The starting design, a 93-residue minibinder, sat against a YCII-related domain-containing protein from Hahella, making contact mainly through its first two helices and its N-terminal loop. Every structure and binding outcome described here was computed, and none was measured in an experiment.

Target: MQYMLLIHHDKSWPDSSVDMEAIFDQHRKLQQLSKSRGHFVAGDRLQGIETATTVRKQNTELVVTDGPFAESKEVFVGYYLMDCENLDEALEYARMIPVPENGGVEVRPVHYSVPRG

Starting binder: SLDDMTAEEVLRRMESFLEKLRELEDGDRFMIRASKMVLLNYAGRLKKASSTEEERRLVREFEAAVDAAETIRELREALEALLRRYRAAYGES

This is the structural model for those sequences.
């Protein structure tokens, strides 16, 4: 079954104290392990929320605004898609993802996929 | 503390990271973007630790080169140029 690992960080992260190279190394290890087991499907890191544009429906109309959909302290920063036997395997990968204090990884099973174009 | 790194400490970390760049595939877009994040983070630390405008200008030129890079080779070349030029300017101050 495929699982989305949805990565969220505190909006203020990273700050100048963060060891970005250590984070780089942890993601590299996760990708190597999951690929060696045939579980890795995809993963992307998004650009910062300052590059976001949101299309939303308000009063029956579509409105385009600058910025992310939600104004929240935690922001969606990236994801992994893993094809695992069960939730426990997906959670093992989720625990390997480095996250700051108040960050987290939401693990959700995929309901269905749209075929690639 | 990583917040209070000296220029020399940052430069040594960047030199070590250059070796990791040598191990990456040139077309690995995920690792290209991840490497940009690491390099821009170090650039910010180096700019904060810089004591002359020449040093800060070199870092800004590096930041622009990192932003423009599309390959690991380009990132590696930008980093090599910064390390050479910054150390030359740093040794004069």
């Amino acid at each position: 079954m495929q699982y989305m690992l949805l990565i969220h960080h505190d909006k203020s992260w990273p700050d100048s104290s963060v060891d970005m190279e250590a984070i780089f190394d942890q993601h590299r290890k996760l990708q190597q392990l999951s690929k060696s087991r045939g579980h890795f499907v995809a993963g992307d890191r998004l650009q910062g929320i300052e590059t976001a544009t949101t299309v939303r429906k308000q009063n029956t109309e579509l409105v385009v605004t600058d910025g992310p959909f939600a104004e929240s302290k935690e922001v969606f920063v990236g994801y992994y898609l893993m094809d695992c036997e069960n939730l426990d395997e997906a959670l093992e990968y989720a625990r390997m993802i480095p996250v700051p204090e108040n960050g987290g990884v939401e693990v959700r099973p995929v309901h269905y996929s749209v075929p690639r174009g | 503390s990583l917040d209070d790194m000296t220029a020399e400490e940052v430069l040594r970390r960047m030199e070590s990271f250059l070796e990791k760049l040598r191990e990456l595939e040139d077309g690995d877009r995920f690792m290209i973007r991840a490497s940009k994040m690491v390099l821009l983070n170090y650039a910010g630390r180096l700019k904060k630790a810089s004591s002359t405008e020449e040093e800060r200008r070199l870092v800004r030129e590096f930041e622009a080169a990192v932003d423009a890079a599309e390959t690991i080779r380009e990132l590696r070349e930008a980093l090599e140029a910064l390390l050479r030029r910054y150390r030359a300017a740093y040794g004069e101050s």

On the binder's first helix, F17 lay against target E21 and F24, K20 formed salt bridges with target E21 and D25, and E23 paired with target R28. From the second helix, M31, A34 and V38 gathered around target F24, while F30 reached across to the target's strands at G43, D44 and Y80. Farther along, binder M37 and N41 rested on target M20, and binder Y42 hydrogen-bonded to target E21.

Trial 1 combined D3E and R45K, and predicted binding was essentially unchanged. Binder D3 had hydrogen-bonded to target S16 and the backbone of S17, whereas the longer glutamate only grazed them. Binder R45 had bonded to the backbone of target S16 and V18, and lysine found no lasting partner. These bonds to the target's loop apparently contributed little, perhaps because water competes well for exposed polar groups. The starting design remained the current lead.

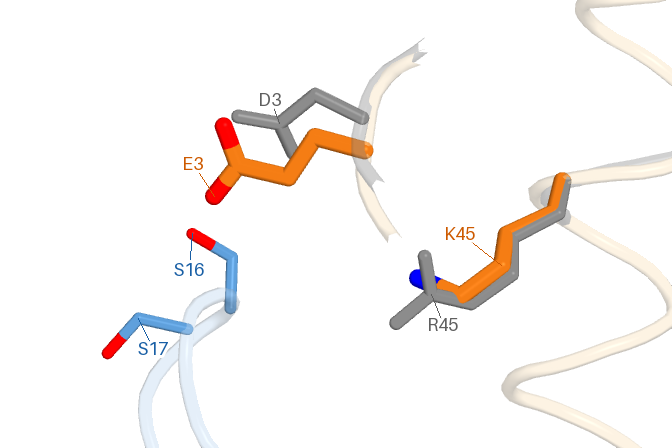
Binder D3E and R45K beside target S16 and S17, with the old binder laid onto the new pose, old side chains in gray, new ones in orange and target residues in blue. Each close-up shows one of several predicted models, with close polar atoms joined by dashes; the description keeps to bonds found in a majority of the models.

In trial 2, F30N with Y42R gave a far poorer predicted binder. The mutations replaced the ring lying on the target's strands with a small amide, and the tyrosine bonded to target E21 with a flexible cation. The binder could no longer be placed reliably, so there were no new contacts to interpret, and either change could have been responsible.

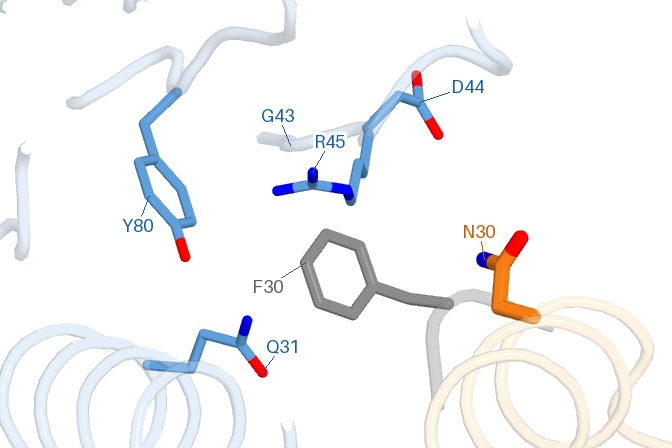
Binder F30N with target Q31, G43, D44, R45 and Y80.

Trial 3 paired F17W with Y42T, and predicted affinity was much lower. Tryptophan needs more room than the phenylalanine that had fitted against target E21 and F24, and threonine was probably too short to keep the tyrosine's bond to target E21. Both explanations remained conjecture, since no trustworthy arrangement of the complex emerged.

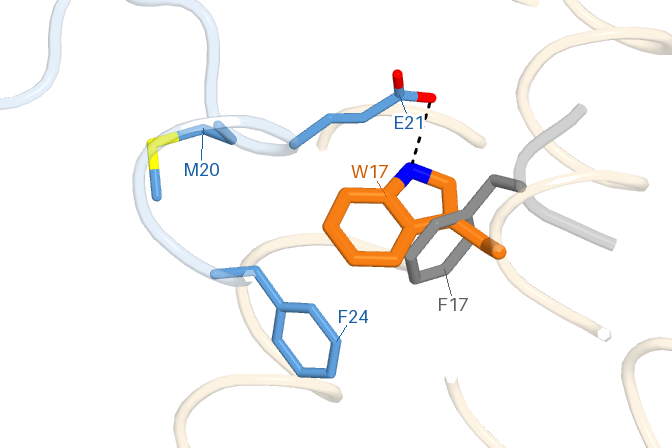
Binder F17W with target M20, E21 and F24.

A34L, in trial 4, was predicted to stabilize the complex. This alanine on the binder's second helix had touched only target F24. Leucine kept that contact and extended to target H27 and R45, spanning the target's helix and a neighboring strand. It most likely filled space that the methyl group had left empty, and it became part of the current lead.

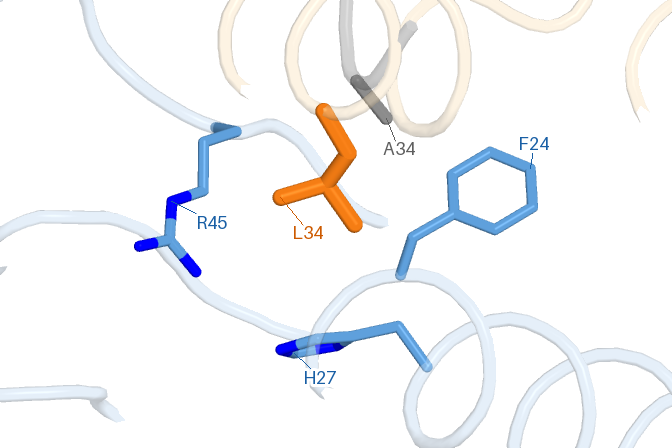
Binder A34L with target F24, H27 and R45.

Trial 5 introduced E23N, which left predicted binding about the same. The glutamate on the first helix had formed a salt bridge with target R28, and the shorter, neutral asparagine hardly reached it. That charge pair therefore seemed dispensable, although the mutation was not kept.

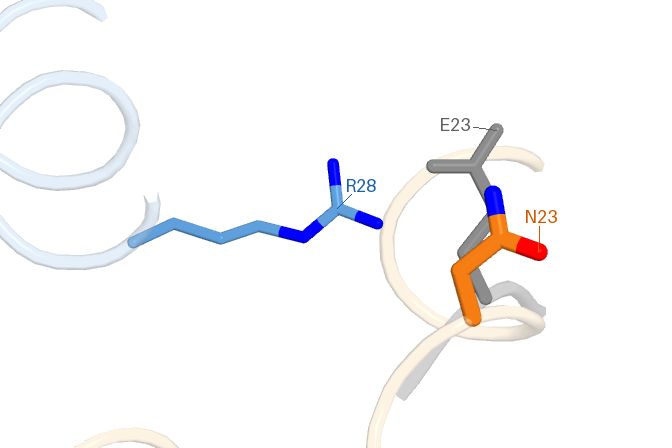
Binder E23N with target R28.

With F30H in trial 6, predicted affinity held steady. Histidine lost the contact that phenylalanine now made with target H27, but still lay against target G43, D44, R45 and Y80. This partly polar patch seemed to accept another flat aromatic ring, even a less hydrophobic one. The current lead retained F30.

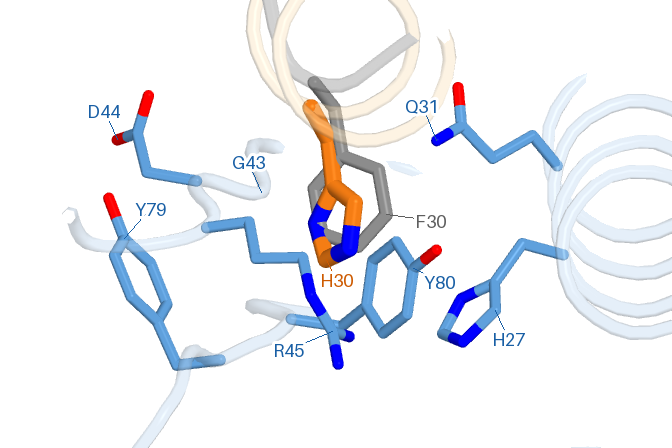
Binder F30H with target H27, G43, D44, R45 and Y80.

Trial 7 brought F17T and K20Y together, and predicted binding was greatly reduced. Both original side chains had covered target E21 and F24 from the first helix, and the lysine had also paired with target E21 and D25. Giving up a ring at one position and a positive charge at the other plausibly undermined that face, but the resulting pose was too uncertain to tell.

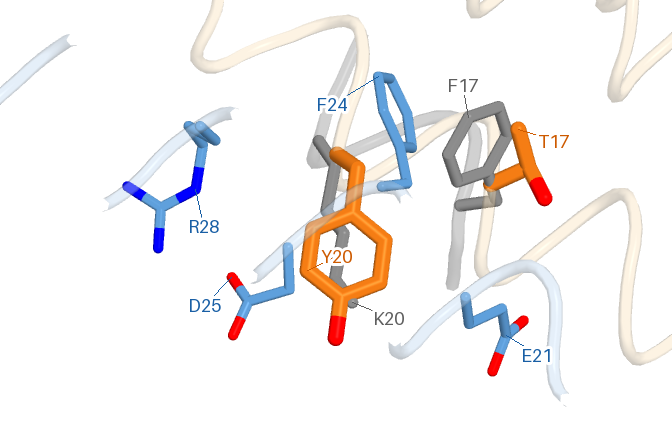
Binder F17T and K20Y with target E21, F24, D25 and R28.

In trial 8, M37E produced a better predicted binder. In the current lead, this second-helix methionine had rested on target P14 and M20. Glutamate instead lay along target R45 and formed a salt bridge with it, suggesting that a complementary charge was worth more here than the hydrophobic contacts it replaced. Nearby, binder R33 gained contact with target Q47, and binder L34 with target I23. M37E was carried forward with A34L.

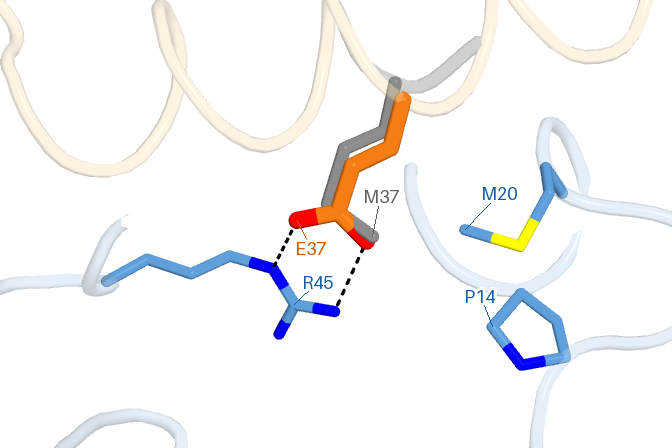
Binder M37E with target P14, M20 and R45.

Trial 9, R33G with L34I, made no appreciable difference to predicted binding. Binder R33 had lain against target R45 and Q47 and bonded to the backbone of L46, nearly all of which glycine gave up. Isoleucine kept the leucine's contacts with target F24, H27 and R45 but missed I23. Meanwhile, binder F30 reached target I7, and binder V38 came away from target F24. Gains and losses may have cancelled, and the current lead stayed as it was.

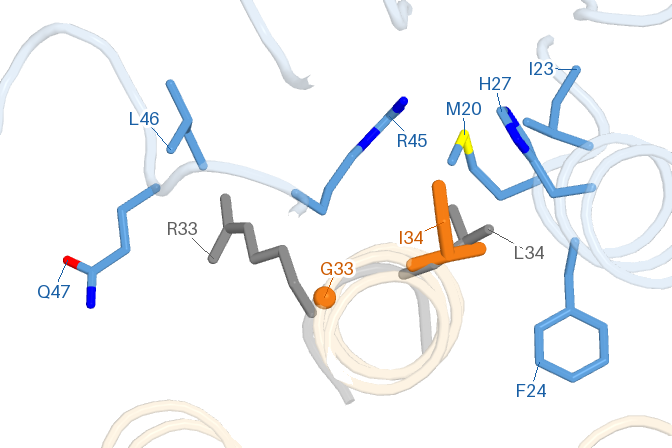
Binder R33G and L34I with target I23, F24, H27, R45, L46 and Q47.

L34Y, the sole mutation of trial 10, was predicted to destabilize the complex severely. Tyrosine added hydrogen bonds to target H27 and R45 but lost the leucine's contact with target F24. More distant packing also disappeared, as binder D3, N41 and Y42 drew back from target S17, M20 and E21, respectively. The ring was probably too large for the site and shifted the binder, at a cost its hydrogen bonds could not repay.

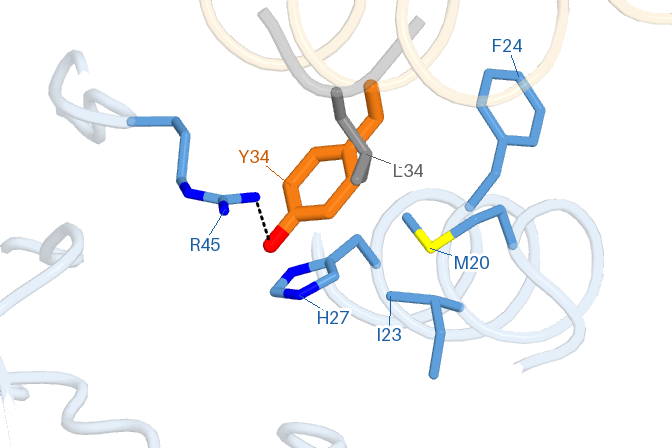
Binder L34Y with target M20, I23, F24, H27 and R45.

Trial 11 joined L2F to F17D, and predicted affinity fell sharply. In the binder's N-terminal loop, phenylalanine kept the leucine's contact with target D19 and added V18. Aspartate at binder position 17 gave up the packing against target E21 and F24 and put a negative charge beside that glutamate. New salt bridges, from binder R13 to target E21 and binder E25 to target K35, did not compensate. F17D looked the likelier cause on chemical grounds, though it was not tested alone.

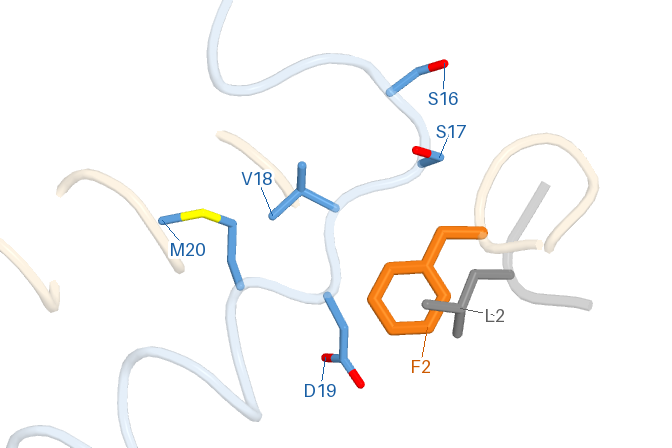
Binder L2F with target S16, S17, V18, D19 and M20.

Trial 12 tested K20Y by itself, and predicted binding was reduced. Tyrosine still covered target E21 and F24 and also reached R28, but it could not replace the lysine's salt bridges to target E21 and D25. Binder D3, R33 and Y42 lost contacts as well. This acidic stretch of the target's helix appeared to prefer a cation. The penalty was milder than in trial 7, hinting that F17T had added harm there, although the current lead had changed in between.

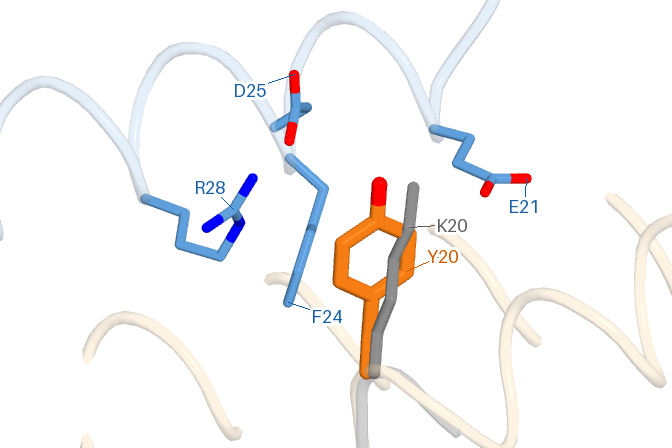
Binder K20Y with target E21, F24, D25 and R28.

In trial 13, D3A and R33G together improved predicted binding. Alanine gave up the aspartate's contact with target S17 and merely brushed S16, while glycine shed the arginine's contacts with target L46 and Q47 and scarcely met R45. Binder R29 gained a salt bridge to target D44, and binder F30 again reached target I7, although packing was lost between binder L34 and target R45 and between binder Y42 and target E21. Removing a bulky cation beside target R45 may have let the second helix settle against the strands. Neither mutation could be credited separately, and both entered the current lead.

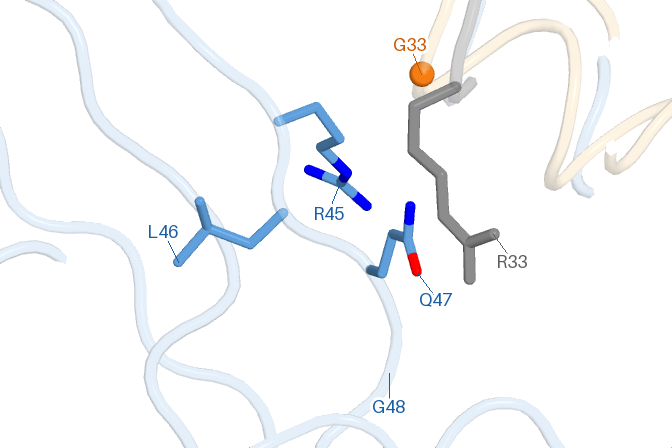
Binder R33G with target R45, L46, Q47 and G48.

Trial 14 combined F30I and L34Q, yielding a much poorer predicted binder. Isoleucine touched target F40, G43 and Y80 but lost the ring's contacts with I7, H27, D44 and R45. Glutamine kept only target H27, leaving the hydrophobic I23 and F24, and binder E37 shifted its packing from target R45 to M20. A branched side chain probably fitted the strands badly, and a polar amide was likely a poor substitute for leucine, but their shares of the damage could not be separated.

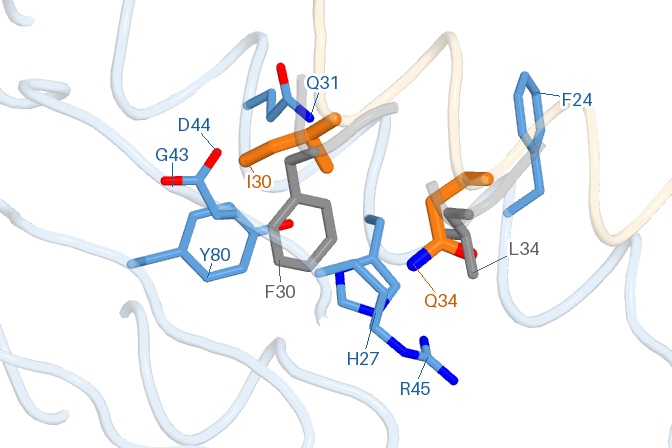
Binder F30I and L34Q with target F24, H27, G43, D44, R45 and Y80.

After R29Q and N41Q in trial 15, predicted affinity was about level. Glutamine at binder position 29 lost the salt bridge to target D44 and only skimmed the strand. At position 41, the longer amide stayed on target M20 and added hydrogen bonds to the backbone of V18 and M20, while binder R45 lost its own bond to target V18. This looked like an even exchange of polar contacts, and neither mutation was retained.

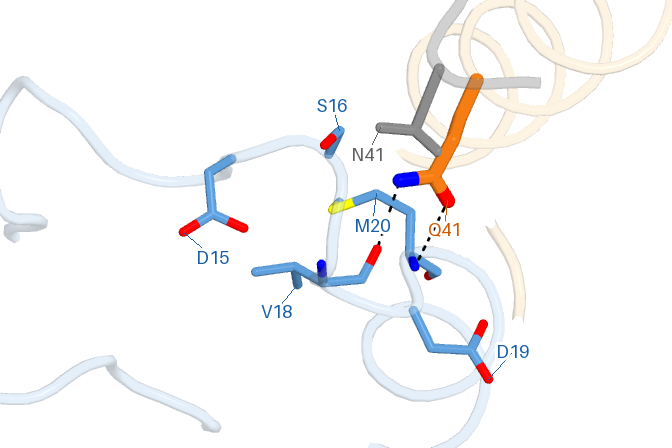
Binder N41Q with target S16, V18, D19 and M20.

Trial 16 introduced R29N and E70R, and predicted affinity was higher. Near the start of the second helix, asparagine replaced the arginine's salt bridge to target D44 with a hydrogen bond. Binder position 70, in a loop, had no persistent contact with the target before or after. Binder S35 gained packing against target F24, and binder K20 against target R28, despite their like charges. The shorter side chain may have allowed a closer fit, but the contacts did not fully explain the gain or exclude an indirect effect of E70R. Both mutations were kept.

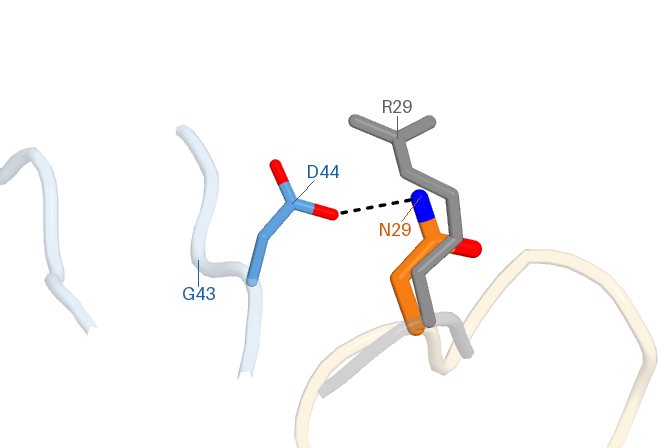
Binder R29N with target G43 and D44.

That design was the best of the run. Carrying D3A, R29N, R33G, A34L, M37E and E70R, it was a far better predicted binder than the start, with a confidently modelled interface.

Final binder: SLADMTAEEVLRRMESFLEKLRELEDGDNFMIGLSKEVLLNYAGRLKKASSTEEERRLVREFEAAVDAARTIRELREALEALLRRYRAAYGES

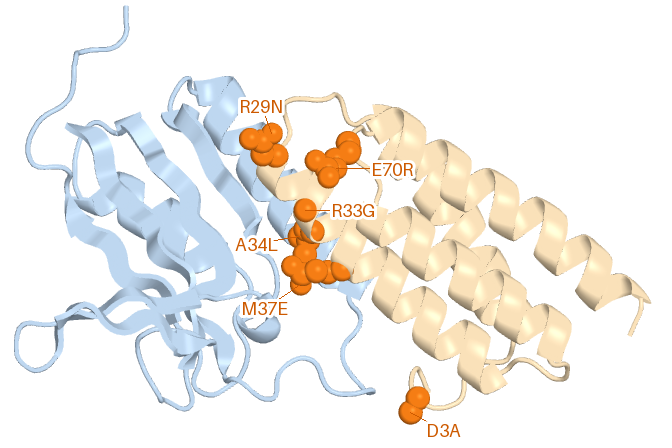
The whole final complex, with the target in pale blue, the binder in pale orange and the side chains that differ from the start as orange spheres.

For this target, the predictions favored a well-fitted hydrophobic center bordered by complementary charges. Binder position 34 did best with a medium aliphatic side chain, leucine or probably isoleucine, against target F24 and H27. Position 30 suited a flat ring, phenylalanine or histidine, over target G43, D44, R45 and Y80. Around these, the favored partners were lysine at binder position 20 for target E21 and D25, and glutamate at 37 for target R45. Binder F17 and Y42 seemed worth preserving, and small residues at 3, 29 and 33 accompanied gains, though all of that evidence came from paired mutations. The salt bridge to target R28 and the hydrogen bonds to the target's S16 to V18 loop appeared to matter less. The predictions argued against tyrosine at binder position 34 or 20 and, less directly, against an acid at 17, a polar amide at 34 or a non-aromatic residue at 30.